# Building a binder against ribonuclease T1

The target is ribonuclease T1, from Trichophyton.

Target sequence: MKLLSILTFAAAVSAIKCGRNVYSEKQVKDADAAACNHVKSGTHVRRYPHLYKNHEGFFFKGFKGPFYEYPLVKHGIYKGGPPGPDRVIITKGCDRAGEITHTGARLGGFVACSGTT

Starting binder, our first reference: MTERERKEEILRLAQQFFNLYLKIDFNGSASPAQKRKLKRLAKELKKLGSPYNEIIKDRFEQLQ

Computed backbone of the complex, before any changes:
């Protein structure tokens, strides 16, 4: 019983947590793909995607910029409206660089979501 | 103005800037008055020697 709980927790390590918001790998992958399609097409939903200059200094798996941010939302793909606090970050080549959030950050900045890989 | 007062004023003004920026981001556009207020806050923060000036410049330029 305790071993099953440990294995279940280890499987859930792939989930991303931004403040209290939990996202599956599929939700992140789908947001990355939407961001990628917009970057390649030169299209936008409201102000997204746009350049993320990494003033916070995130490592992002060692990827180099330019980076782009796109809203990560709990239901479907961001299509406009309030963007919420959470973001996916991709490179111009559409590499998954990371996930960041305004939740828990000072002065309107960002902190990394937990479980980012 | 004392060093303590300068740092407190920086934090007060920086919070106003970022709150207004996030409000504009939520709405998807800025009114002329909101843009003027952001510009005034950025100028005052620069004058005070704020450590946030690079981020503030970037945020302001995103809205142009």
């Amino acid at each position: 019983m305790k071993l099953l709980s440990i294995l279940t927790f280890a499987a859930a390590v792939s989930a991303i947590k931004c403040g209290r918001n939990v996202y599956s790998e599929k939700q992140v992958k789908d947001a990355d793909a939407a961001a990628c399609n917009h970057v390649k097409s030169g299209t936008h939903v409201r102000r997204y995607p746009h350049l993320y200059k990494n003033h916070e200094g995130f490592f992002f798996k060692g990827f180099k910029g330019p980076f782009y941010e796109y809203p990560l939302v709990k239901h479907g793909i961001y299509k406009g409206g309030p963007p919420g606090p959470d973001r996916v970050i991709i490179t111009k080549g559409c590499d998954r660089a990371g996930e960041i959030t305004h939740t828990g950050a000072r002065l309107g900045g960002f902190v990394a979501c937990s479980g980012t890989t | 103005m004392t060093e303590r007062e300068r740092k407190e004023e920086i934090l007060r003004l920086a919070q106003q800037f970022f709150n207004l920026y996030l409000k504009i981001d939520f709405n998807g556009s800025a009114s002329p008055a909101q843009k003027r207020k952001l510009k005034r806050l950025a100028k005052e923060l620069k004058k005070l020697g704020s450590p946030y000036n690079e981020i503030i410049k970037d945020r302001f330029e995103q809205l142009q």

Every structure and every outcome here is computed, a model's own judgment of the interface, and nothing has been measured.

## Helix 1 at H102 and the prolines, helix 3 at K53 and H55

Round one is L22N/F26W, two replacements on the binder's helix 1. In the reference, L22 rests against the target's H102, and F26 against the target's P82. If both are made, binding to the target is likely to be poorer than the reference's. The model can't settle where either new side chain goes. Asparagine is polar where leucine offered a greasy surface, which may be part of the trouble. The reference stays.

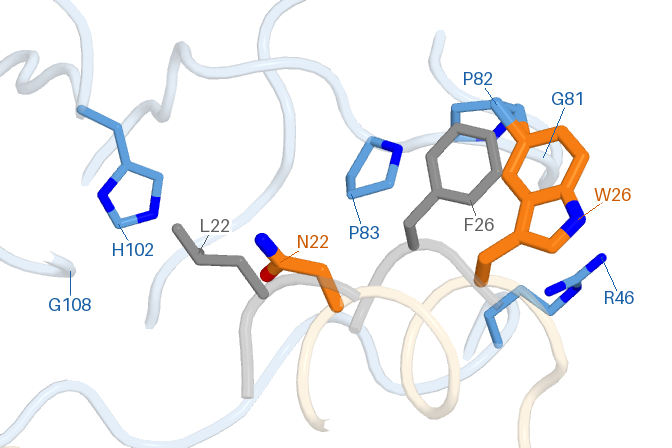
L22N and F26W near the target's P82, P83 and H102, with the old side chains gray, the new ones orange and the target's residues blue. Here and below, any dashes link polar atoms that lie close in one sampled model; the description keeps to bonds found in a majority of the models.

Round two returns to L22 and adds a helix 3 position: L22R/Q62E. L22 still covers the target's H102, while Q62 hydrogen-bonds to the target's R47 and lies against its H50. Once these are made, the binder is expected to grip the target more loosely than the reference does. Again, neither placement is reliable. Arginine puts a charge where a nonpolar side chain sat, a plausible cost. Neither replacement is kept.

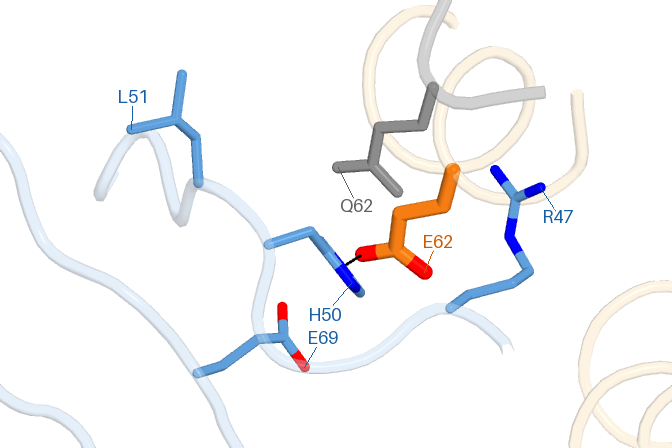
Q62E near the target's R47, H50 and E69.

Round three is F26L/D58E. F26 sits on the target's P82. On helix 3, D58 forms a salt bridge with the target's K53, hydrogen-bonds to its H55 and touches both. What is modeled here appears to impair binding to the target, compared with the reference. Leucine is still nonpolar and glutamate still negative, so broad chemistry doesn't explain the drop, and the new side chains have no dependable pose to consult. We go on without them.

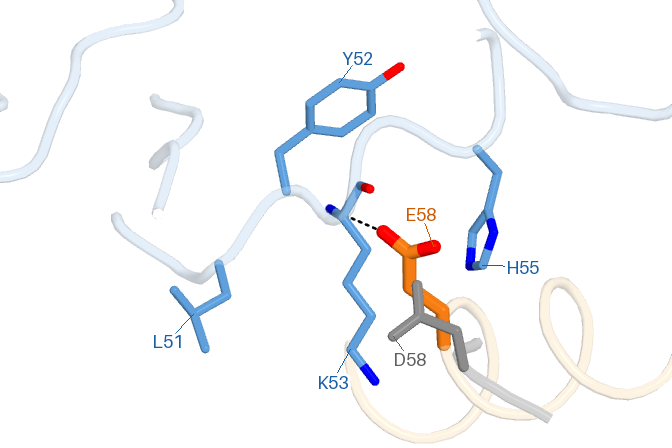
D58E near the target's K53 and H55.

Round four is F26V/S29E/I55V. F26 has its P82 contact, S29 in the loop after helix 1 has no steady partner, and I55 on helix 3 lies against the target's H55. Quick pass on the three together: they seem to help binding, so all three carry forward. V26 now pairs backbone to backbone with the target's G84 and nestles against G84 and P85. E29 comes near the target's R46, and V55 keeps H55. Nearby, D25 gains hydrogen bonds to the target's H102 and, through its own backbone, R87, though it also sits close to E69, a like charge. Q15 loses its contact with L107. A smaller side chain at 26 may allow the closer approach, but the round doesn't separate the three.

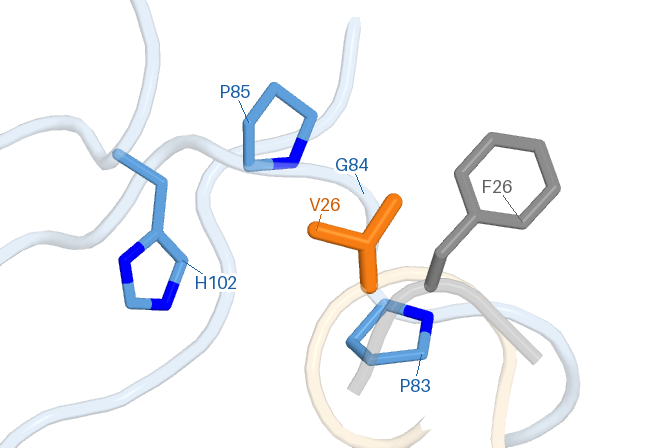
F26V near the target's P83, G84, P85 and H102.

Round five is V26Y/D58L/L63W. V26 has the G84 and P85 contacts we just met, D58 its K53 and H55 contacts, and L63 lies along the target's R47. Annotation for the binder: this set is predicted to make it bind the target much worse. None of the three new side chains finds a trustworthy position. Tyrosine brings back aromatic bulk at 26, which may not fit. The reference stands.

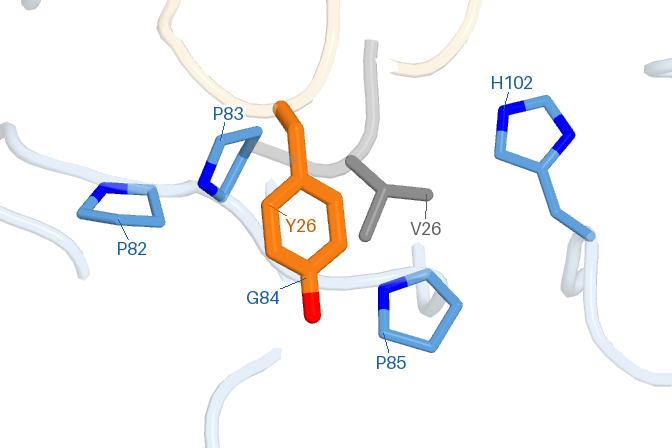
V26Y near the target's P82, G84, P85 and H102.

## H102, G108 and the arginines around D25

Round six is Y21F/L22V, neighbors on helix 1. Y21 only grazes the target's H102 and G108, while L22 makes fuller contact with both. If the pair is made, binding to the target is likely to be better, and both replacements join the reference. F21 and V22 touch what their predecessors touched. D25 now also rests against H102, while L63 loses its contact with R47. Y21's hydroxyl had no modeled hydrogen bond to the target, so dropping it probably costs little.

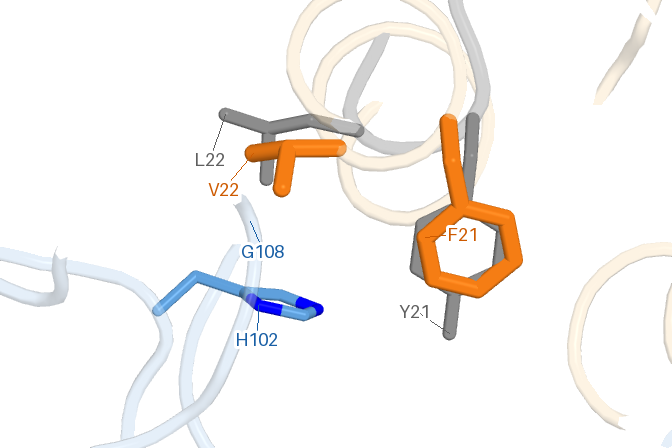
L22V and Y21F near the target's H102 and G108.

Round seven is F18Y/D25E/E29K. F18 lies on the target's L107. D25 is busy: a salt bridge with R87, hydrogen bonds to Y48 and H102, a backbone hydrogen bond to R87, and contact with H102. E29 has a salt bridge with R46. With all three made, the binder is expected to grip the target far more loosely than the reference does. Y18 still covers L107 and reaches G108. E25 bridges to both R47 and R87 and keeps Y48, but loses H102 and the backbone bond. K29 has no steady partner, and Q62 loses its hydrogen bond to H50. Negative charge at 25 is evidently not the whole story; the extra length may matter. Nothing carries over.

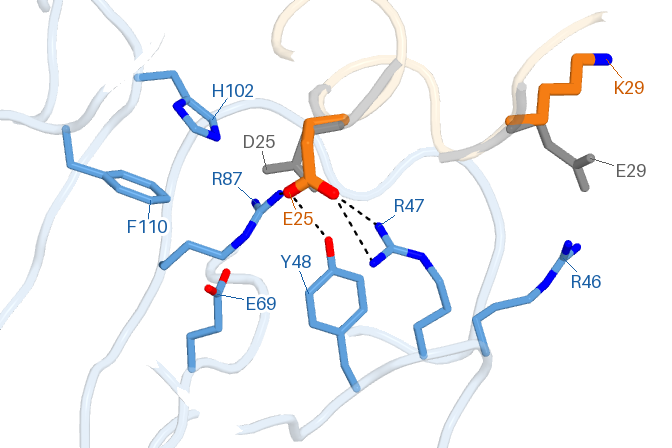
D25E and E29K near the target's R46, R47, Y48, R87 and H102.

Round eight is V22I/G28A/Q62V. V22 covers the target's H102 and G108, G28 in the loop passes near R46, R47 and P83, and Q62 both hydrogen-bonds to and leans on H50. What is modeled in this case appears to impair binding to the target severely. No placement can be trusted, so there are no new contacts to read. Isoleucine and alanine are each larger than what they replace, and crowding is one possibility. The reference is unchanged.

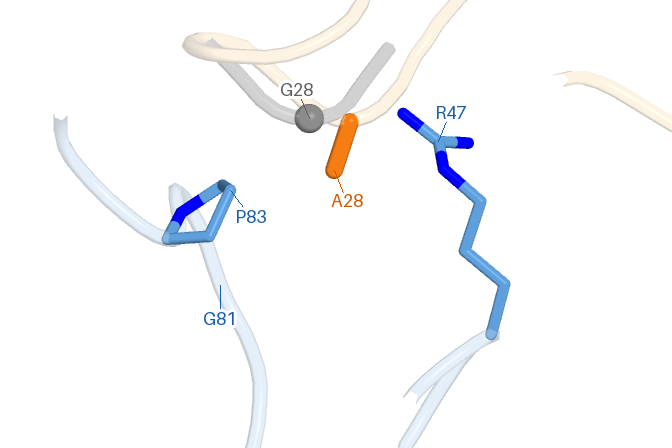
G28A near the target's R47, G81 and P83.

Round nine is D25F/L63Q. D25 has its full set of partners, R87, H102 and Y48, while L63 merely skims R47. Quick pass on the pair: it seems to hurt binding badly. The model commits to neither new side chain. Phenylalanine can't form a salt bridge with an arginine, which likely counts against it here. Both are dropped.

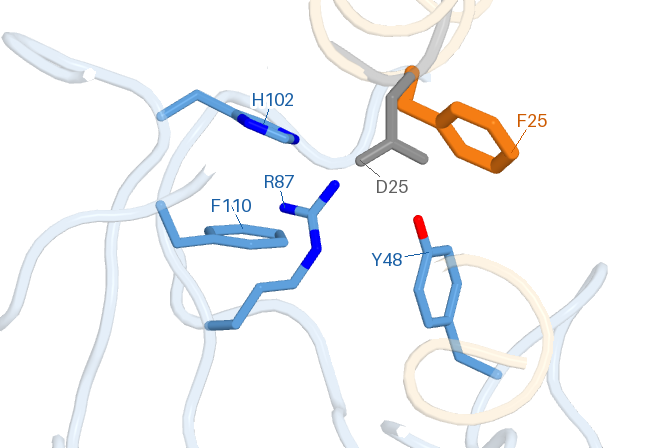
D25F near the target's Y48, R87, H102 and F110.

Round ten is D25N/R59E. D25 is as before, and R59 on helix 3 forms a salt bridge with the target's E56. Annotation for the binder: the two together are predicted to make it bind the target much worse. N25 keeps hydrogen bonds to Y48 and H102 and the backbone one to R87, but the salt bridge is gone, as is the contact with H102. E59 has no steady partner. Each replacement gives up a salt bridge, and that is the likely reason. The reference holds.

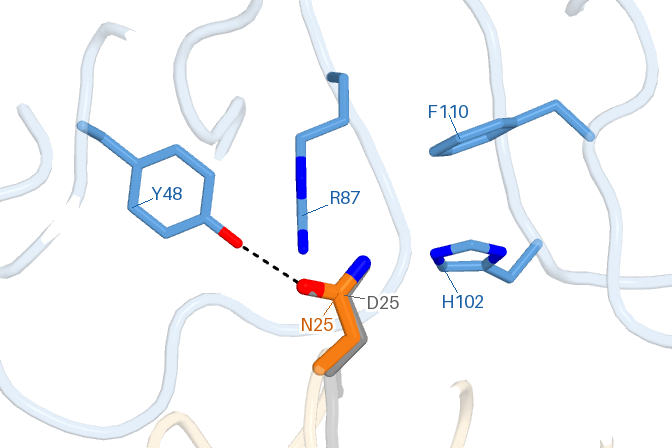
D25N near the target's Y48, R87 and H102.

## Helix 3 beside H55 and E56, helix 1 beside L107 and the prolines

Round eleven is D58H/R59M. D58 has a salt bridge with the target's K53 and both a hydrogen bond to and contact with H55; R59 has its salt bridge with E56. If both are made, binding to the target is likely to be poorer. H58 keeps only the contact with H55, and M59 just brushes G108. V55 drops away from H55, and Q62 from H50. Uncharged methionine can't replace arginine's salt bridge, a probable part of the loss. Neither is adopted.

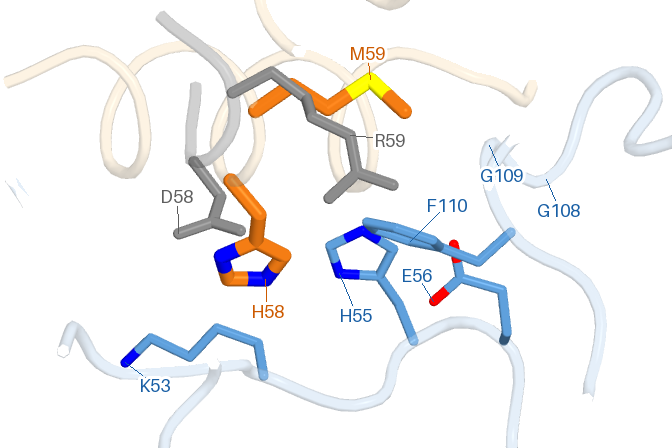
D58H and R59M near the target's K53, H55, E56 and G108.

Round twelve is V26D/E54D/V55I. V26 has its G84 backbone pairing and its contact with G84 and P85, E54 lies loosely by H55, and V55 rests on H55. Once these are made, the binder is expected to grip the target much more loosely than the reference does. D26 leaves G84 and hovers near R46, P82 and P83, while D54 and I55 stay by H55. There are gains: Q15 meets L107, F18 meets G108, and E61 bridges to K53. But V22 loses H102, and D25 its backbone bond to R87. A charged side chain probably suits this proline-lined spot poorly. The reference remains.

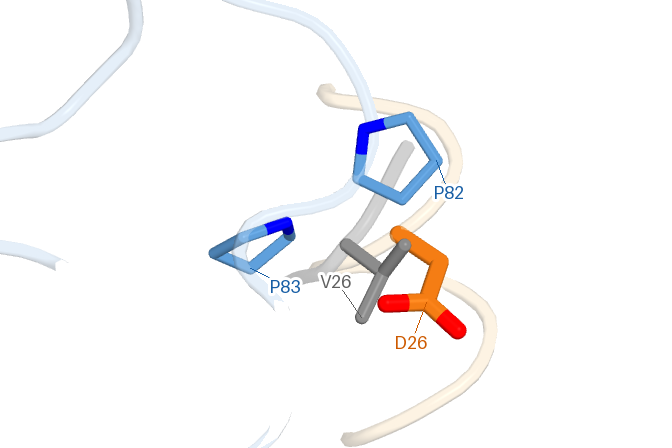
V26D near the target's P82 and P83.

Round thirteen is F18S/D25F. F18 lies on the target's L107, and D25 holds R87, H102 and Y48. What is modeled here appears to impair binding to the target heavily. Both new side chains are left without a believable pose. Serine is small and polar, a weak substitute for an aromatic ring against leucine, though D25F shares the round. Neither stays.

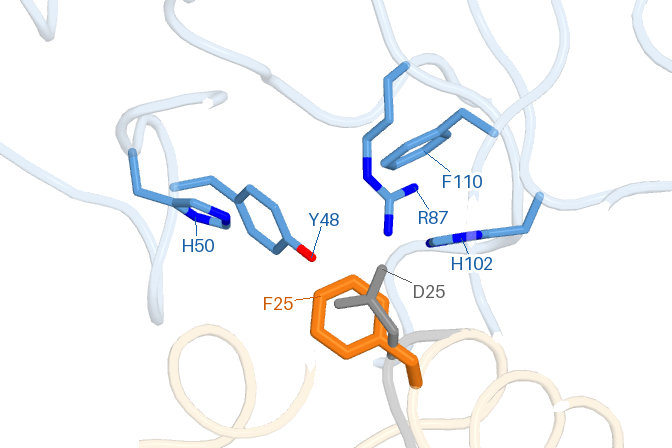
D25F near the target's Y48, H50, R87 and H102.

Round fourteen is F18W/N27R/Q62A. F18 covers L107, N27 at the end of helix 1 skirts P82 and P83, and Q62 hydrogen-bonds to and touches H50. Quick pass on the three: they seem binding-neutral. W18 still covers L107, R27 still skirts the prolines, and A62 loses H50 but makes a backbone hydrogen bond to R47. Tryptophan is another large aromatic, which may be why L107 is still served. The reference doesn't change.

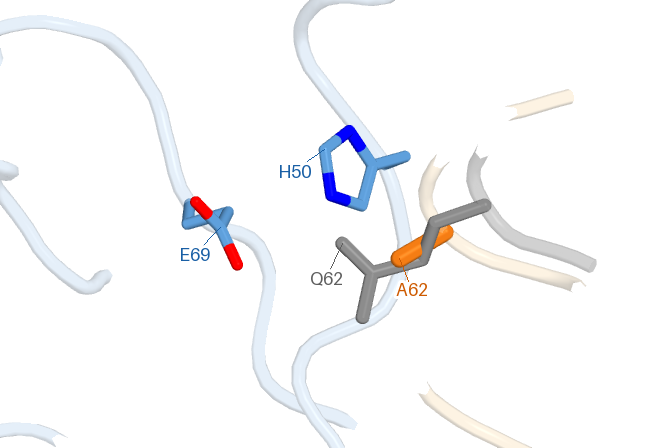
Q62A near the target's H50 and E69.

Round fifteen is N27A/D58Q. N27 is beside P82 and P83, and D58 has its salt bridge with K53 and its hydrogen bond to and contact with H55. Annotation for the binder: the pair is predicted to make it bind the target better, and both replacements carry forward. Q58 keeps only the contact with H55, and A27 stays by the prolines. Elsewhere, F18 and F21 reach G108, and R59's side chain hydrogen-bonds to the backbone of L107. Against that, D25 loses Y48, V55 loses H55, and Q62 its bond to H50. The edited sites themselves gain nothing visible, so any benefit probably comes from the contacts around L107 and G108.

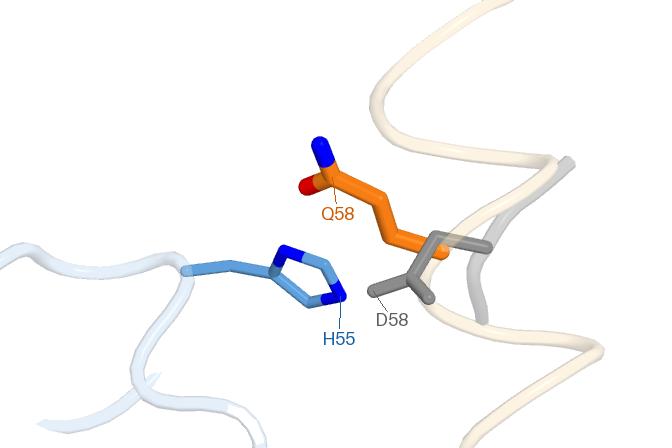
D58Q near the target's H55.

## G84 and P85, and the loop at L107 and G108

Round sixteen is V26L/V55L/R59M. V26 has G84 and P85, V55 now only grazes L107, and R59 hydrogen-bonds to the backbone of L107 and G108 and lies on G108. If all three are made, binding to the target is likely to be much poorer. The model is unsure of every new side chain. Methionine can't supply arginine's hydrogen bonds, a likely contributor. We keep the reference.

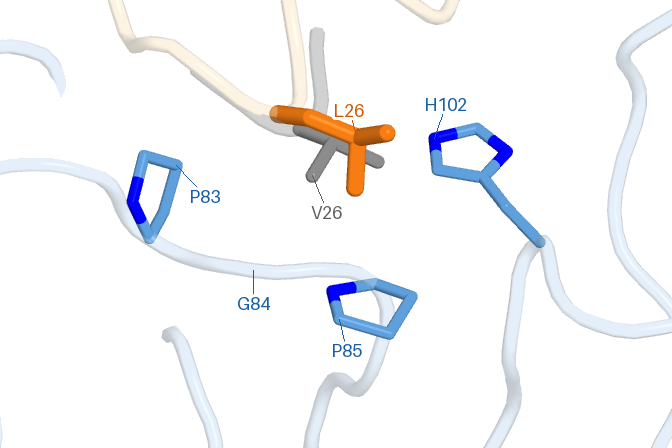
V26L near the target's P83, G84, P85 and H102.

Round seventeen is F21V/V26Q/Y52M. F21 covers the target's G108, V26 holds G84 and P85, and Y52 on helix 3 covers L107. Once these are made, the binder is expected to grip the target far more loosely than the reference does. No new pose is firm enough to interpret. Two aromatic rings disappear at once, which may well matter. All three are left behind.

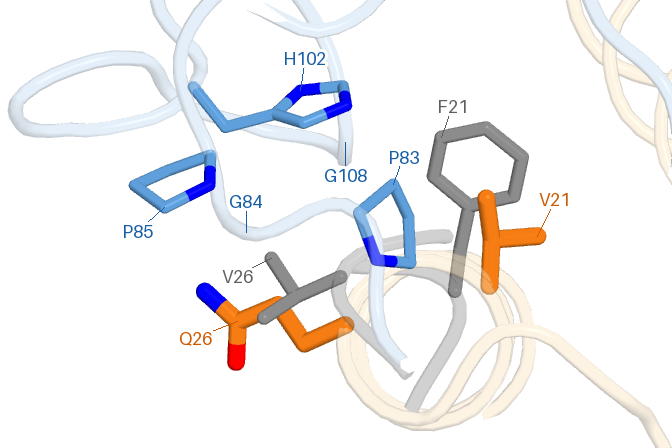
V26Q and F21V near the target's G84, P85, H102 and G108.

Round eighteen is F21T/V22A/R59A. F21 covers G108, V22 covers H102 and G108, and R59 has its L107 and G108 bonds. What is modeled in this case appears to impair binding to the target greatly. A22 keeps both of its contacts, but T21 and A59 have no steady ones. D25 regains Y48, Q15 meets L107 and V26 meets H102, while Y52 loses L107. Alanine's side chain can't hydrogen-bond, so the loss at 59 is a fair suspect. The reference stays put.

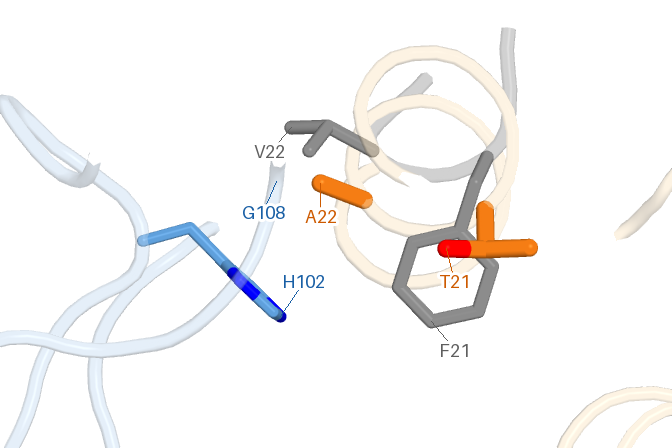
V22A and F21T near the target's H102 and G108.

Round nineteen is V26I/L63I. V26 has G84 and P85, and L63 grazes R47. Quick pass on the pair: it seems to hurt binding badly. Yet I26 keeps everything V26 had and adds H102, and V55 regains H55. I63 loses R47, F21 loses G108, and R59 loses its bond to L107 and its contact with G108. The extra bulk at 26 may be felt at a distance, but the contacts can't prove it. The reference is final.

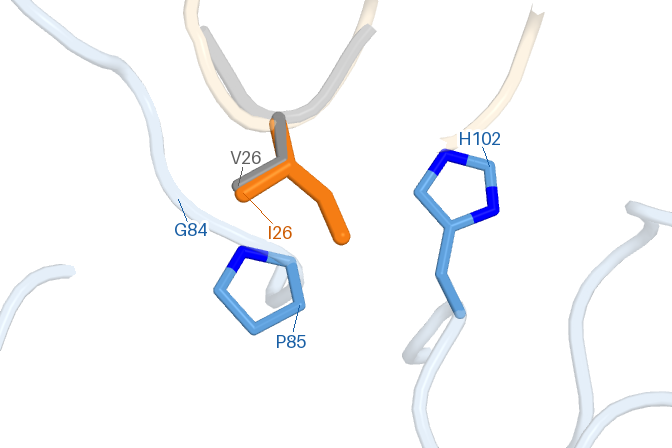
V26I near the target's G84, P85 and H102.

## The finished binder

The overall best is the design from round fifteen, predicted to bind far better than the start. It carries Y21F/L22V/F26V/N27A/S29E/I55V/D58Q.

Final sequence: MTERERKEEILRLAQQFFNLFVKIDVAGEASPAQKRKLKRLAKELKKLGSPYNEVIKQRFEQLQ

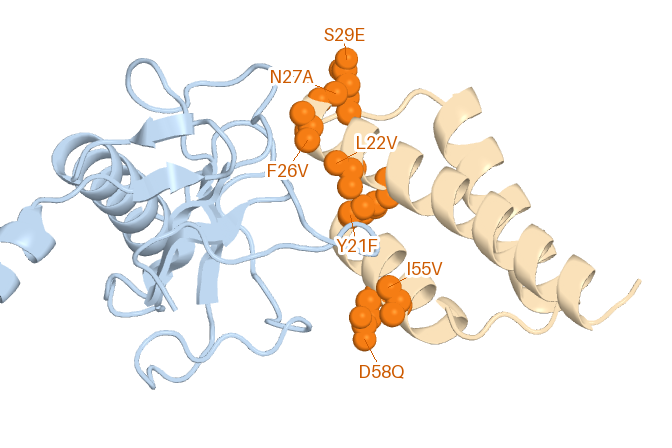
The whole final complex, target pale blue and binder pale orange, with the side chains that differ from the start as orange spheres.

## What this target wants from a binder

Most replacements arrive in company, so these lessons are what the predictions favor, not proofs.

At 25, they favor aspartate, facing the target's R87, R47 and H102. Glutamate, asparagine and phenylalanine all appear in rounds that fall far behind. At 26, they favor valine, small and nonpolar, against G84 and P85; larger, polar or charged side chains there all sit in losing rounds. At 22, valine suits H102 and G108, and polar or charged side chains look unwise.

Around L107 and G108, the predictions favor aromatics at 18, 21 and 52. Tryptophan at 18 seems tolerable, while tyrosine there appears only in a losing round. Arginine at 59 looks worth keeping, since every round that removes it loses ground.

Helix 3's edge is less certain. Glutamine at 58 is in the best design despite giving up a salt bridge, and alanine at 62 sits in a neutral round. Above all, avoid bulk or charge at 26, and avoid giving up the charged partners at 25 and 59.